Side-chain changes in a minibinder against glyoxalase

The target, a glyoxalase or possibly one domain of it, has the sequence: MDIKLELVAVPVTDVDRAKAFYERVGFHADHDVTVSEEIRFVQLTPPGSACSIALGKGLTRMAPGSLDNMQVVVEDIEEAHADLRARGIEVTEIMDMPWGSFVYFSDPDGNGWAVQQTKPRTAR

The starting design, a helical minibinder of 65 residues, has the sequence: SRLHRLMAALRFREFLEMLSAAADNRSLDGFQEIIDRVDSAGLEPNDARFLKNASRMIAGRIARE

The predicted pose of the binder on its target:
């Protein structure tokens, strides 16, 4: 049985602020629709990902900011680190572990993300 | 073609109205009708994907309440 993660709701307090943040990170805003007075649905897709996130109103019972360690993969962590900093995203320094290299950031509500390089980092 | 793209955009807007109506009425059948029809409606693939994702997530919330 093939199982694919399709969509993850990210709980936020201010949908406009969160949308702008994820666009600044580089996610594509696929659609932003006010479905009803109680429901807004914003779908954003990371570049090269088949999985999307949903921001909005009325989408989830999760407390805003309660997601931790949403993990994405890049080919080059040094390039990603520099690019995120250039976009004004507050990111950690690169952390090298035996299993990979990581940088971390949080959205304005505190939802946490990890960026991992899957290939060994070139020694400096 | 340009005509197919225009027709796809008009159909997408029609489905957005159906989505709003299903949400306003809290109608699980309304969401299911969208899900059943979007793949054969001549929509752009990303638009059909969005409509299914929105319908499934919202309907799922309502059904579990």
């Amino acid at each position: 049985m093939d199982i694919k993660l399709e969509l993850v709701a990210v709980p936020v307090t201010d949908v406009d602020r969160a949308k702008a943040f994820y666009e600044r990170v580089g996610f594509h805003a696929d659609h932003d629709v006010t479905v009803s007075e109680e429901i807004r649905f914003v779908q954003l897709t990371p570049p090269g990902s088949a999985c999307s996130i949903a921001l909005g109103k009325g989408l989830t019972r999760m407390a805003p900011g309660s997601l931790d360690n949403m993990q994405v993969v890049v080919e080059d962590i040094e390039e990603a680190h520099a690019d995120l900093r250039a976009r004004g995203i507050e990111v950690t320094e690169i952390m090298d572990m035996p299993w990979g290299s990581f940088v971390y950031f949080s959205d304005p509500d505190g939802n946490g993300w990890a960026v991992q390089q899957t290939k060994p980092r070139t020694a400096r | 073609s340009r005509l197919h793209r225009l027709m796809a955009a008009l159909r997408f807007r029609e489905f957005l109205e159906m989505l709003s109506a299903a949400a306003d009425n809290r109608s699980l059948d309304g969401f299911q009708e969208i899900i059943d029809r979007v793949d054969s409606a001549g929509l752009e693939p990303n638009d059909a994907r969005f409509l299914k994702n929105a319908s499934r997530m919202i309907a799922g919330r309502i059904a579990r309440e």

The site lies mainly on the target's strands, where L7, A9, V33, V35, I39 and F41 offer nonpolar surface, accompanied by polar H31 and Q43. Neighboring loops supply E6 and the stretch from G58 to R61. The binder meets this surface with helix 1, through F12, L16, L19 and S20, and with helix 3, through residues from D47 to R61. All structures and effects on binding described here come from computation, not experiment. Each variant changes the binder and is compared with the working design, the best one up to that point.

The first variant combines F12T and A54F and is predicted to be strongly deleterious. In the starting design, binder F12 lies against target H31, and binder A54 against target F41. The variant has no reliable modelled pose, so its contacts cannot be described. Threonine offers less surface than phenylalanine, and a ring may not fit where a methyl group sat, but the two effects cannot be separated.

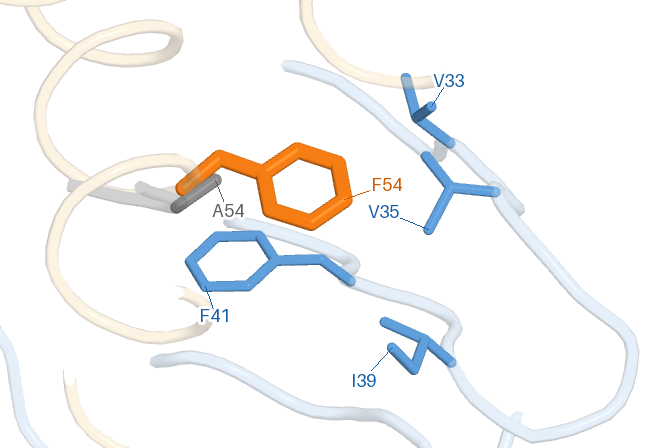
A54F is shown near target V33, V35, I39 and F41, with the old side chain gray, the new one orange and target residues blue. These views use one predicted model apiece and draw its polar contacts as dashes; the description keeps to bonds found in a majority of the models.

L10R, E17P and I62F together are computed to be favorable. Positions 10 and 17, in helix 1, make no persistent target contact before or after. In helix 3, I62 also makes none, whereas F62 reaches target I39. Extending the nonpolar interface with a ring is a plausible source of the gain, although the other two changes may contribute. All three enter the working design.

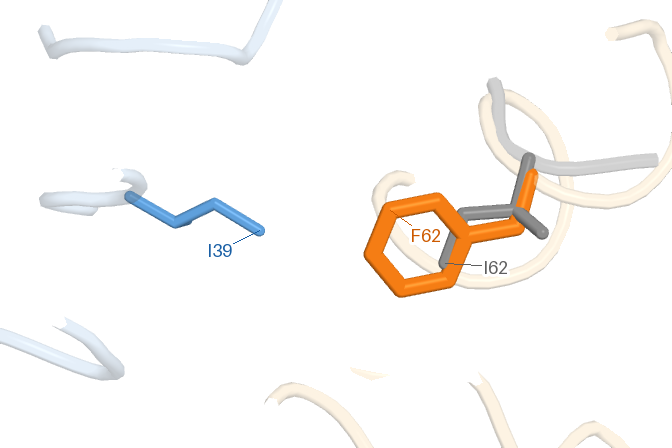
I62F is shown with target I39.

Pairing F12Q with F50Q is predicted to be strongly deleterious. Binder F50 rests on four target residues, H31, V33, F41 and Q43. Q50 instead lies against target D30 and H31 and hydrogen bonds to their backbone. Both new glutamines bond to H31, while binder D47 loses its bond there. The new polar contacts, and extra packing by binder M57, apparently cannot replace what the two rings provide.

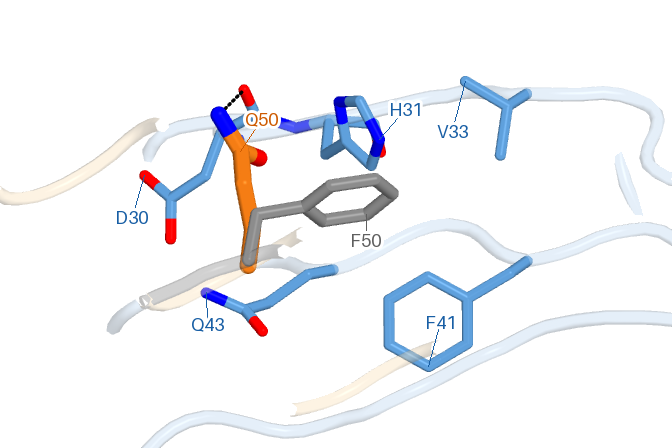
F50Q is shown with target D30, H31, V33, F41 and Q43.

A variant carrying A54E and F62W is computed to be highly unfavorable. Binder E54 still touches target F41, and W62 still touches target I39, but binder I58 loses contact with target V35. A carboxylate is costly to bury against an aromatic ring, and either larger side chain could disturb the seating of helix 3.

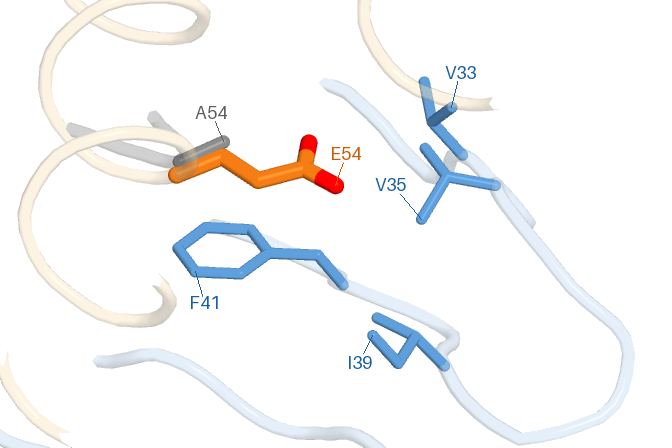
A54E is shown with target V33, V35, I39 and F41.

For N53S with A54M, the predicted effect is strongly deleterious. Binder N53 ordinarily hydrogen bonds to target E6 and Q43 and lies against E6 and L7. No dependable pose emerges for the variant. Serine may be too short to span these partners, while methionine again adds bulk where alanine meets target F41.

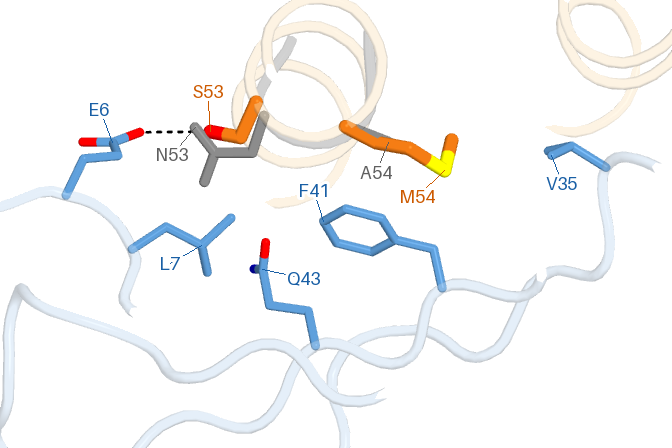
N53S and A54M are shown with target E6, L7, V35, F41 and Q43.

The combination of N53D and R61M is computed to be very unfavorable. Aspartate has nearly the shape of asparagine but lacks its hydrogen bond donor. Binder D53 loses both bonds and places a negative charge beside target E6, a likely penalty. Binder M61 gives up the arginine's bond to the backbone of target G58 and only grazes G58 and L59. It removes a like-charge pairing with target R61, but binder R64 now approaches that residue instead.

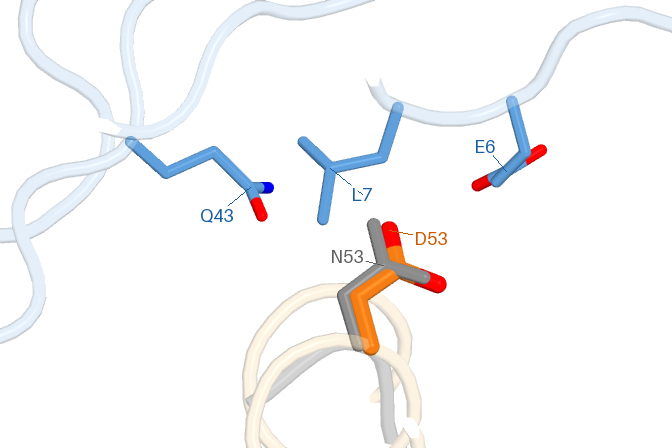
N53D is shown with target E6, L7 and Q43.

D24E and E65D are predicted to be neutral as a pair. Binder position 24 only brushes target S36, and position 65, at the end of the chain, only brushes target R61, both before and after. Altering side-chain length while keeping the charge seems to matter little at these margins. The working design stays as it is.

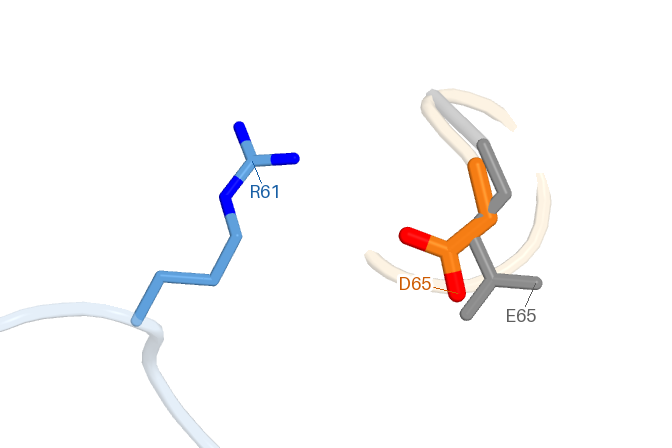
E65D is shown with target R61.

Introducing N46G and A59K is predicted to be beneficial. Both positions are in helix 3, and neither holds a lasting contact with the target in either form, so the contacts do not explain the gain. An effect on the binder's own conformation is possible. Both changes join L10R, E17P and I62F in the working design.

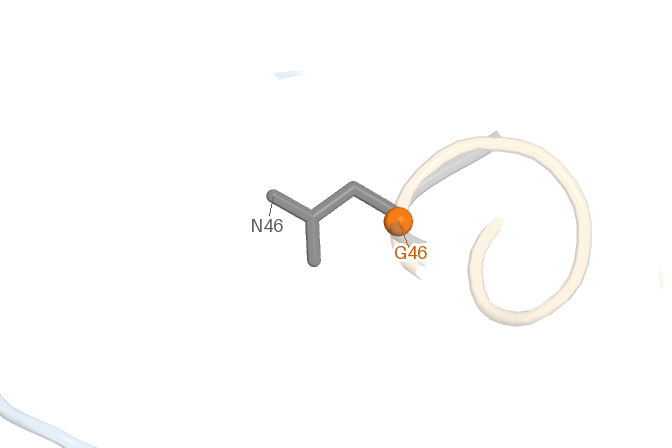
N46G is shown, with no target residue close enough to be drawn.

The set L6I, E44M and E65D leaves predicted binding essentially unchanged. Binder positions 6 and 44 remain without steady target contacts. D65 forms a salt bridge with target R61, which E65 scarcely touched. An exposed ion pair at a chain end may be worth little, since water competes for both charges. The changes are not retained.

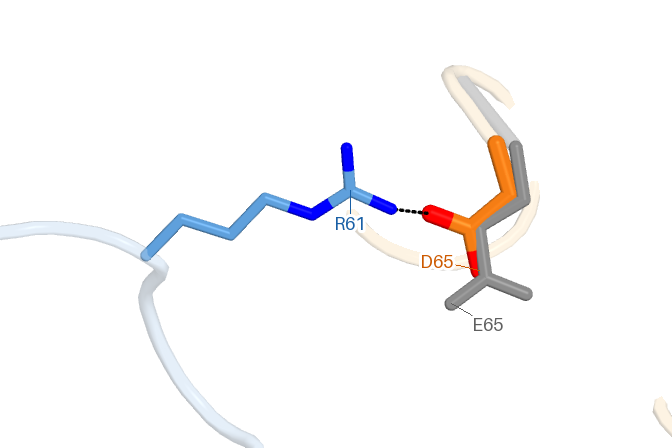
E65D is shown with target R61.

When R13E accompanies E65D, the predicted effect is neutral. Binder position 13, in helix 1, reverses its charge but has no persistent target partner either way. The salt bridge from binder D65 to target R61 appears again, and again the variant offers no clear advantage.

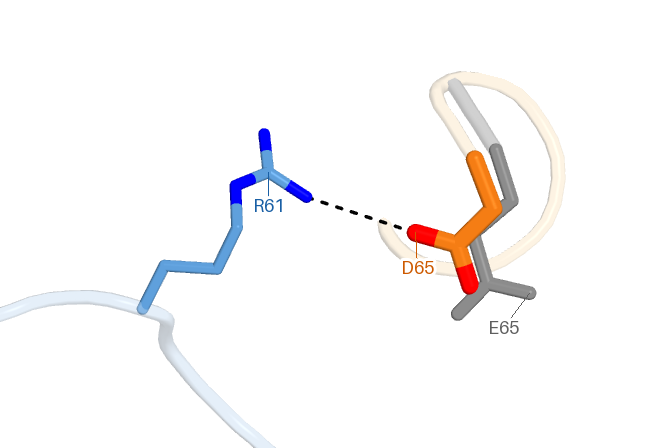
E65D is shown beside target R61.

A variant with L16R, N53L and R61M is computed to be unfavorable. Binder R16 keeps the contact with target V33, though it brings a charge to a nonpolar partner. L53 still lies against target E6 and L7 but cannot hydrogen bond to E6 or Q43. Binder M61 contacts target L59 and no longer sets a positive charge near target R61. Any benefit from that is evidently outweighed, perhaps by the loss of the asparagine's bonds.

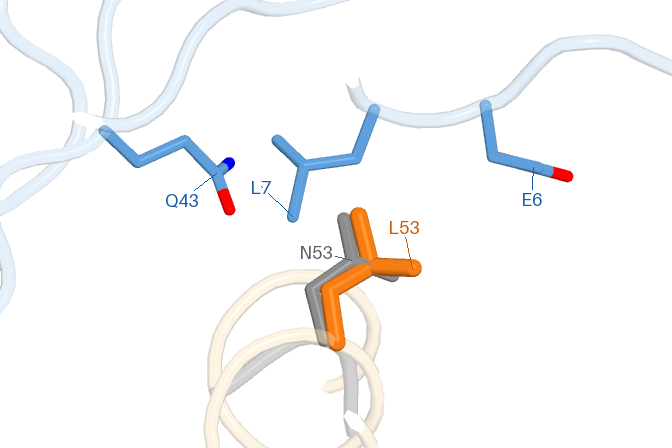
N53L is shown with target E6, L7 and Q43.

E44M with E65D is predicted to be neutral. Binder position 44, in a loop, has no stable target contact as either residue. This time D65 has none either, and binder R64 comes close to the like charge of target R61. The D65 salt bridge thus comes and goes between variants, which suggests a weak interaction.

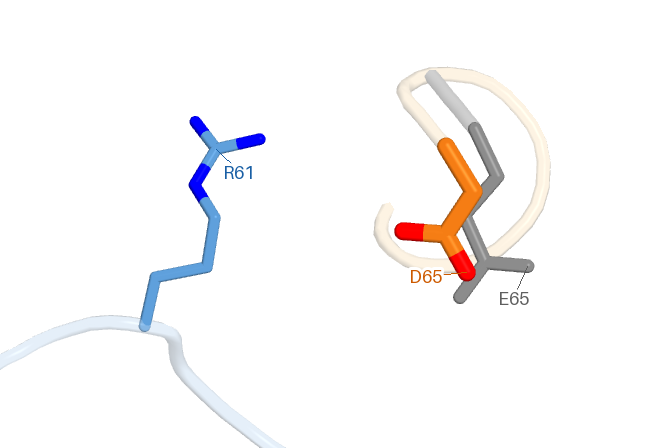
E65D is shown near target R61.

Combining R13E, D24E and E65Q makes no appreciable difference to computed binding. Binder E13 has no steady partner, E24 skims target S36 as D24 does, and Q65 loses the faint contact with target R61. A negative charge at the binder's end appears dispensable.

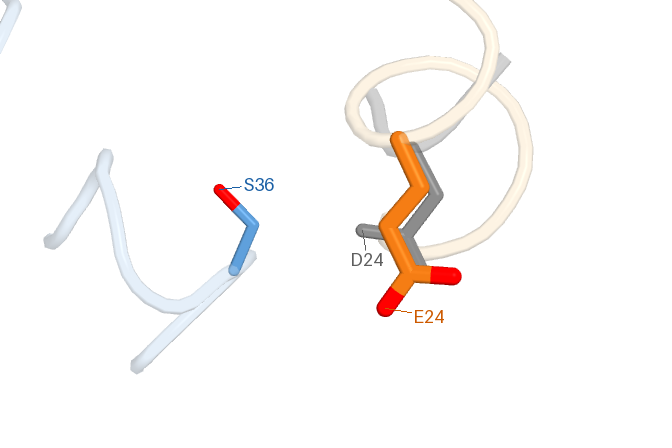
D24E is shown with target S36.

D47P with R61Q is predicted to be deleterious. Binder D47, early in helix 3, hydrogen bonds to target H31, whereas proline can only rest against it. Binder Q61 removes the like-charge pairing but makes only glancing contact with the target loop from G58 to R61. The lost bond to H31 is a reasonable explanation, although neither change is tested alone.

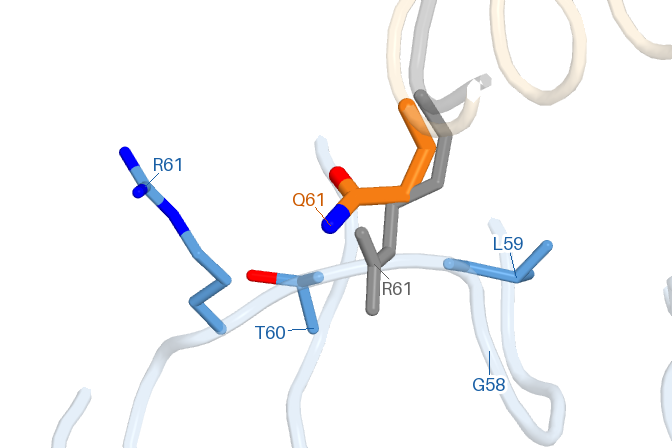
R61Q is shown with target G58, L59, T60 and R61.

The changes R49K, F50H and F62Y are together computed to be strongly unfavorable. Binder R49 forms a salt bridge with target E6 and hydrogen bonds to target S52 and the backbone of E6 and A50. Lysine, lacking arginine's branched array of donors, keeps only the salt bridge. Binder H50 retains target H31 and Q43 but loses V33 and F41, the same nonpolar partners that Q50 loses. Y62 still meets target I39, and binder M57 gains contacts with target A54 and L59. Seemingly conservative changes can therefore remove much of an interface.

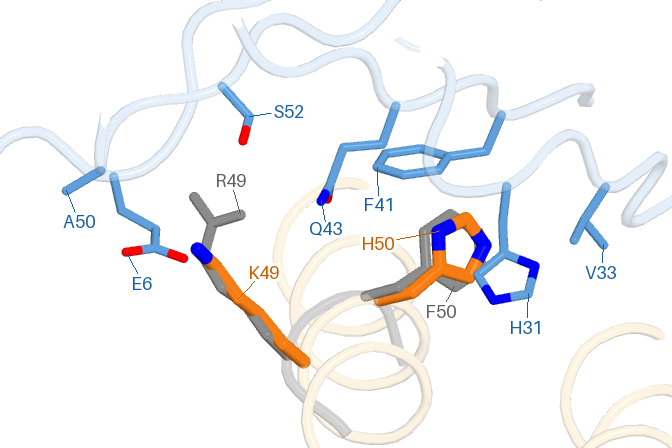
F50H and R49K are shown with target E6, H31, V33, F41, Q43, A50 and S52.

With A54L, M57Q and F62W, the predicted effect is severely deleterious. Binder L54 reaches target V33 and V35 as well as F41. Binder A23 gains contact with V35 but I58 loses it, suggesting that the helices shift to accommodate extra bulk. Q57 puts a polar amide against target L7 and F41, where methionine is the better chemical match, and W62 stays on target I39. More contacts at position 54 need not mean a better fit.

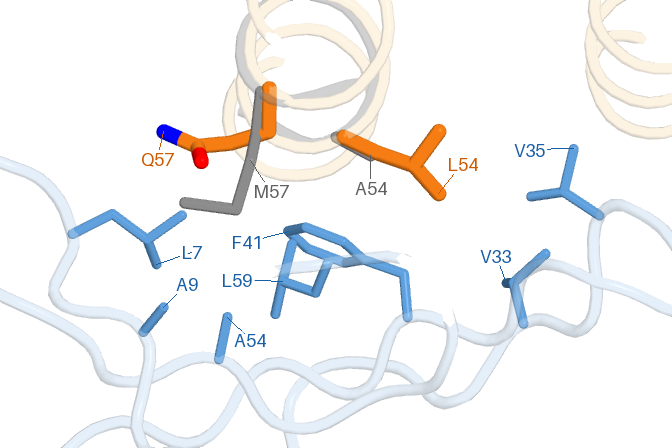
M57Q and A54L are shown with target L7, A9, V33, V35, F41, A54 and L59.

L19N, D47Y and F62L are computed to be highly unfavorable in combination. Binder N19 loses the leucine's contact with target V35, and Y47 trades the hydrogen bond to target H31 for packing. L62 keeps target I39, and binder M57 gains target L59. Helix 1 also loses the contacts of F12 with target H31, L16 with V33, and S20 with the V35 backbone. This broad loss suggests that L19 helps seat the helix, though the other changes may share responsibility.

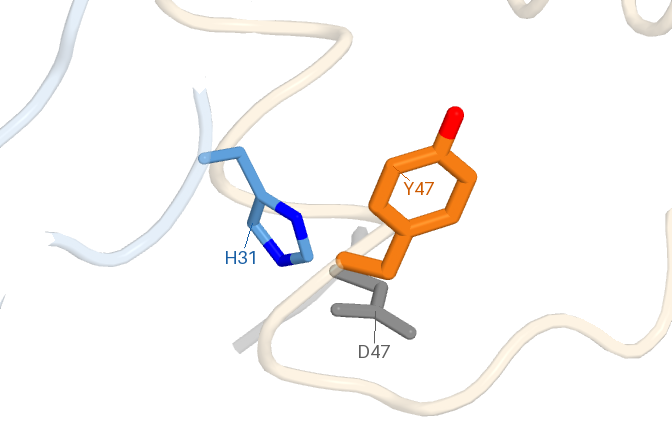
D47Y is shown with target H31.

The pair R13E and M18R is predicted to be neutral. Both positions belong to helix 1, but neither engages the target steadily before or after, which probably explains the tolerance of altered charge. Neither change is kept.

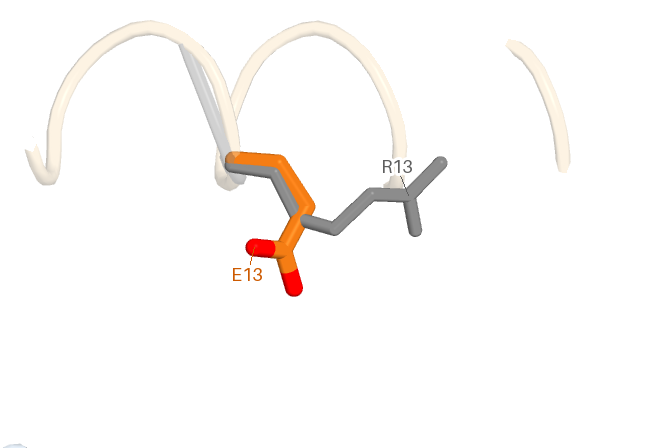
R13E is shown, with no target residue near enough to be drawn.

The best design overall carries L10R, E17P, N46G, A59K and I62F. It is predicted to bind far better than the starting design, and its interface is modelled with confidence. Its sequence is: SRLHRLMAARRFREFLPMLSAAADNRSLDGFQEIIDRVDSAGLEPGDARFLKNASRMIKGRFARE

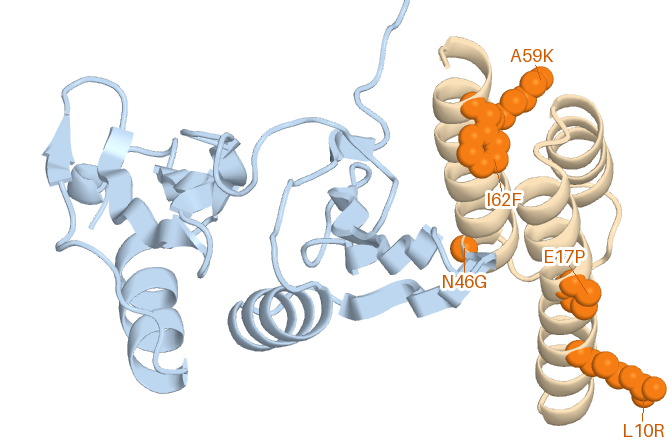
The final complex is shown with the target pale blue, the binder pale orange and the side chains that differ from the start as orange spheres.

The predictions favor a binder that covers the target's strands with well-fitted nonpolar side chains. In helix 3, these are F50 on target H31, V33, F41 and Q43, a small A54 on F41, M57 on L7 and F41, I58 on V35 and I39, and F62 on I39. From helix 1, F12, L16 and L19 cover target H31, V33 and V35, while S20 bonds to the V35 backbone. The favored polar residues are binder D47 for target H31, arginine at 49 for target E6, A50 and S52, and asparagine at 53 for target E6 and Q43.

Because changes always come in groups, the lessons for single positions remain inferences. The predictions argue against enlarging binder position 54, putting polar side chains at 12, 16, 19, 50 or 57, placing an acid beside target E6, and giving up the hydrogen bonds at 47, 49 and 53. No variant replacing binder R61 or F62 is favored, although R61 sits near a like charge. Changes at binder positions 6, 13, 18, 24, 44 and 65 appear tolerated but bring little predicted gain.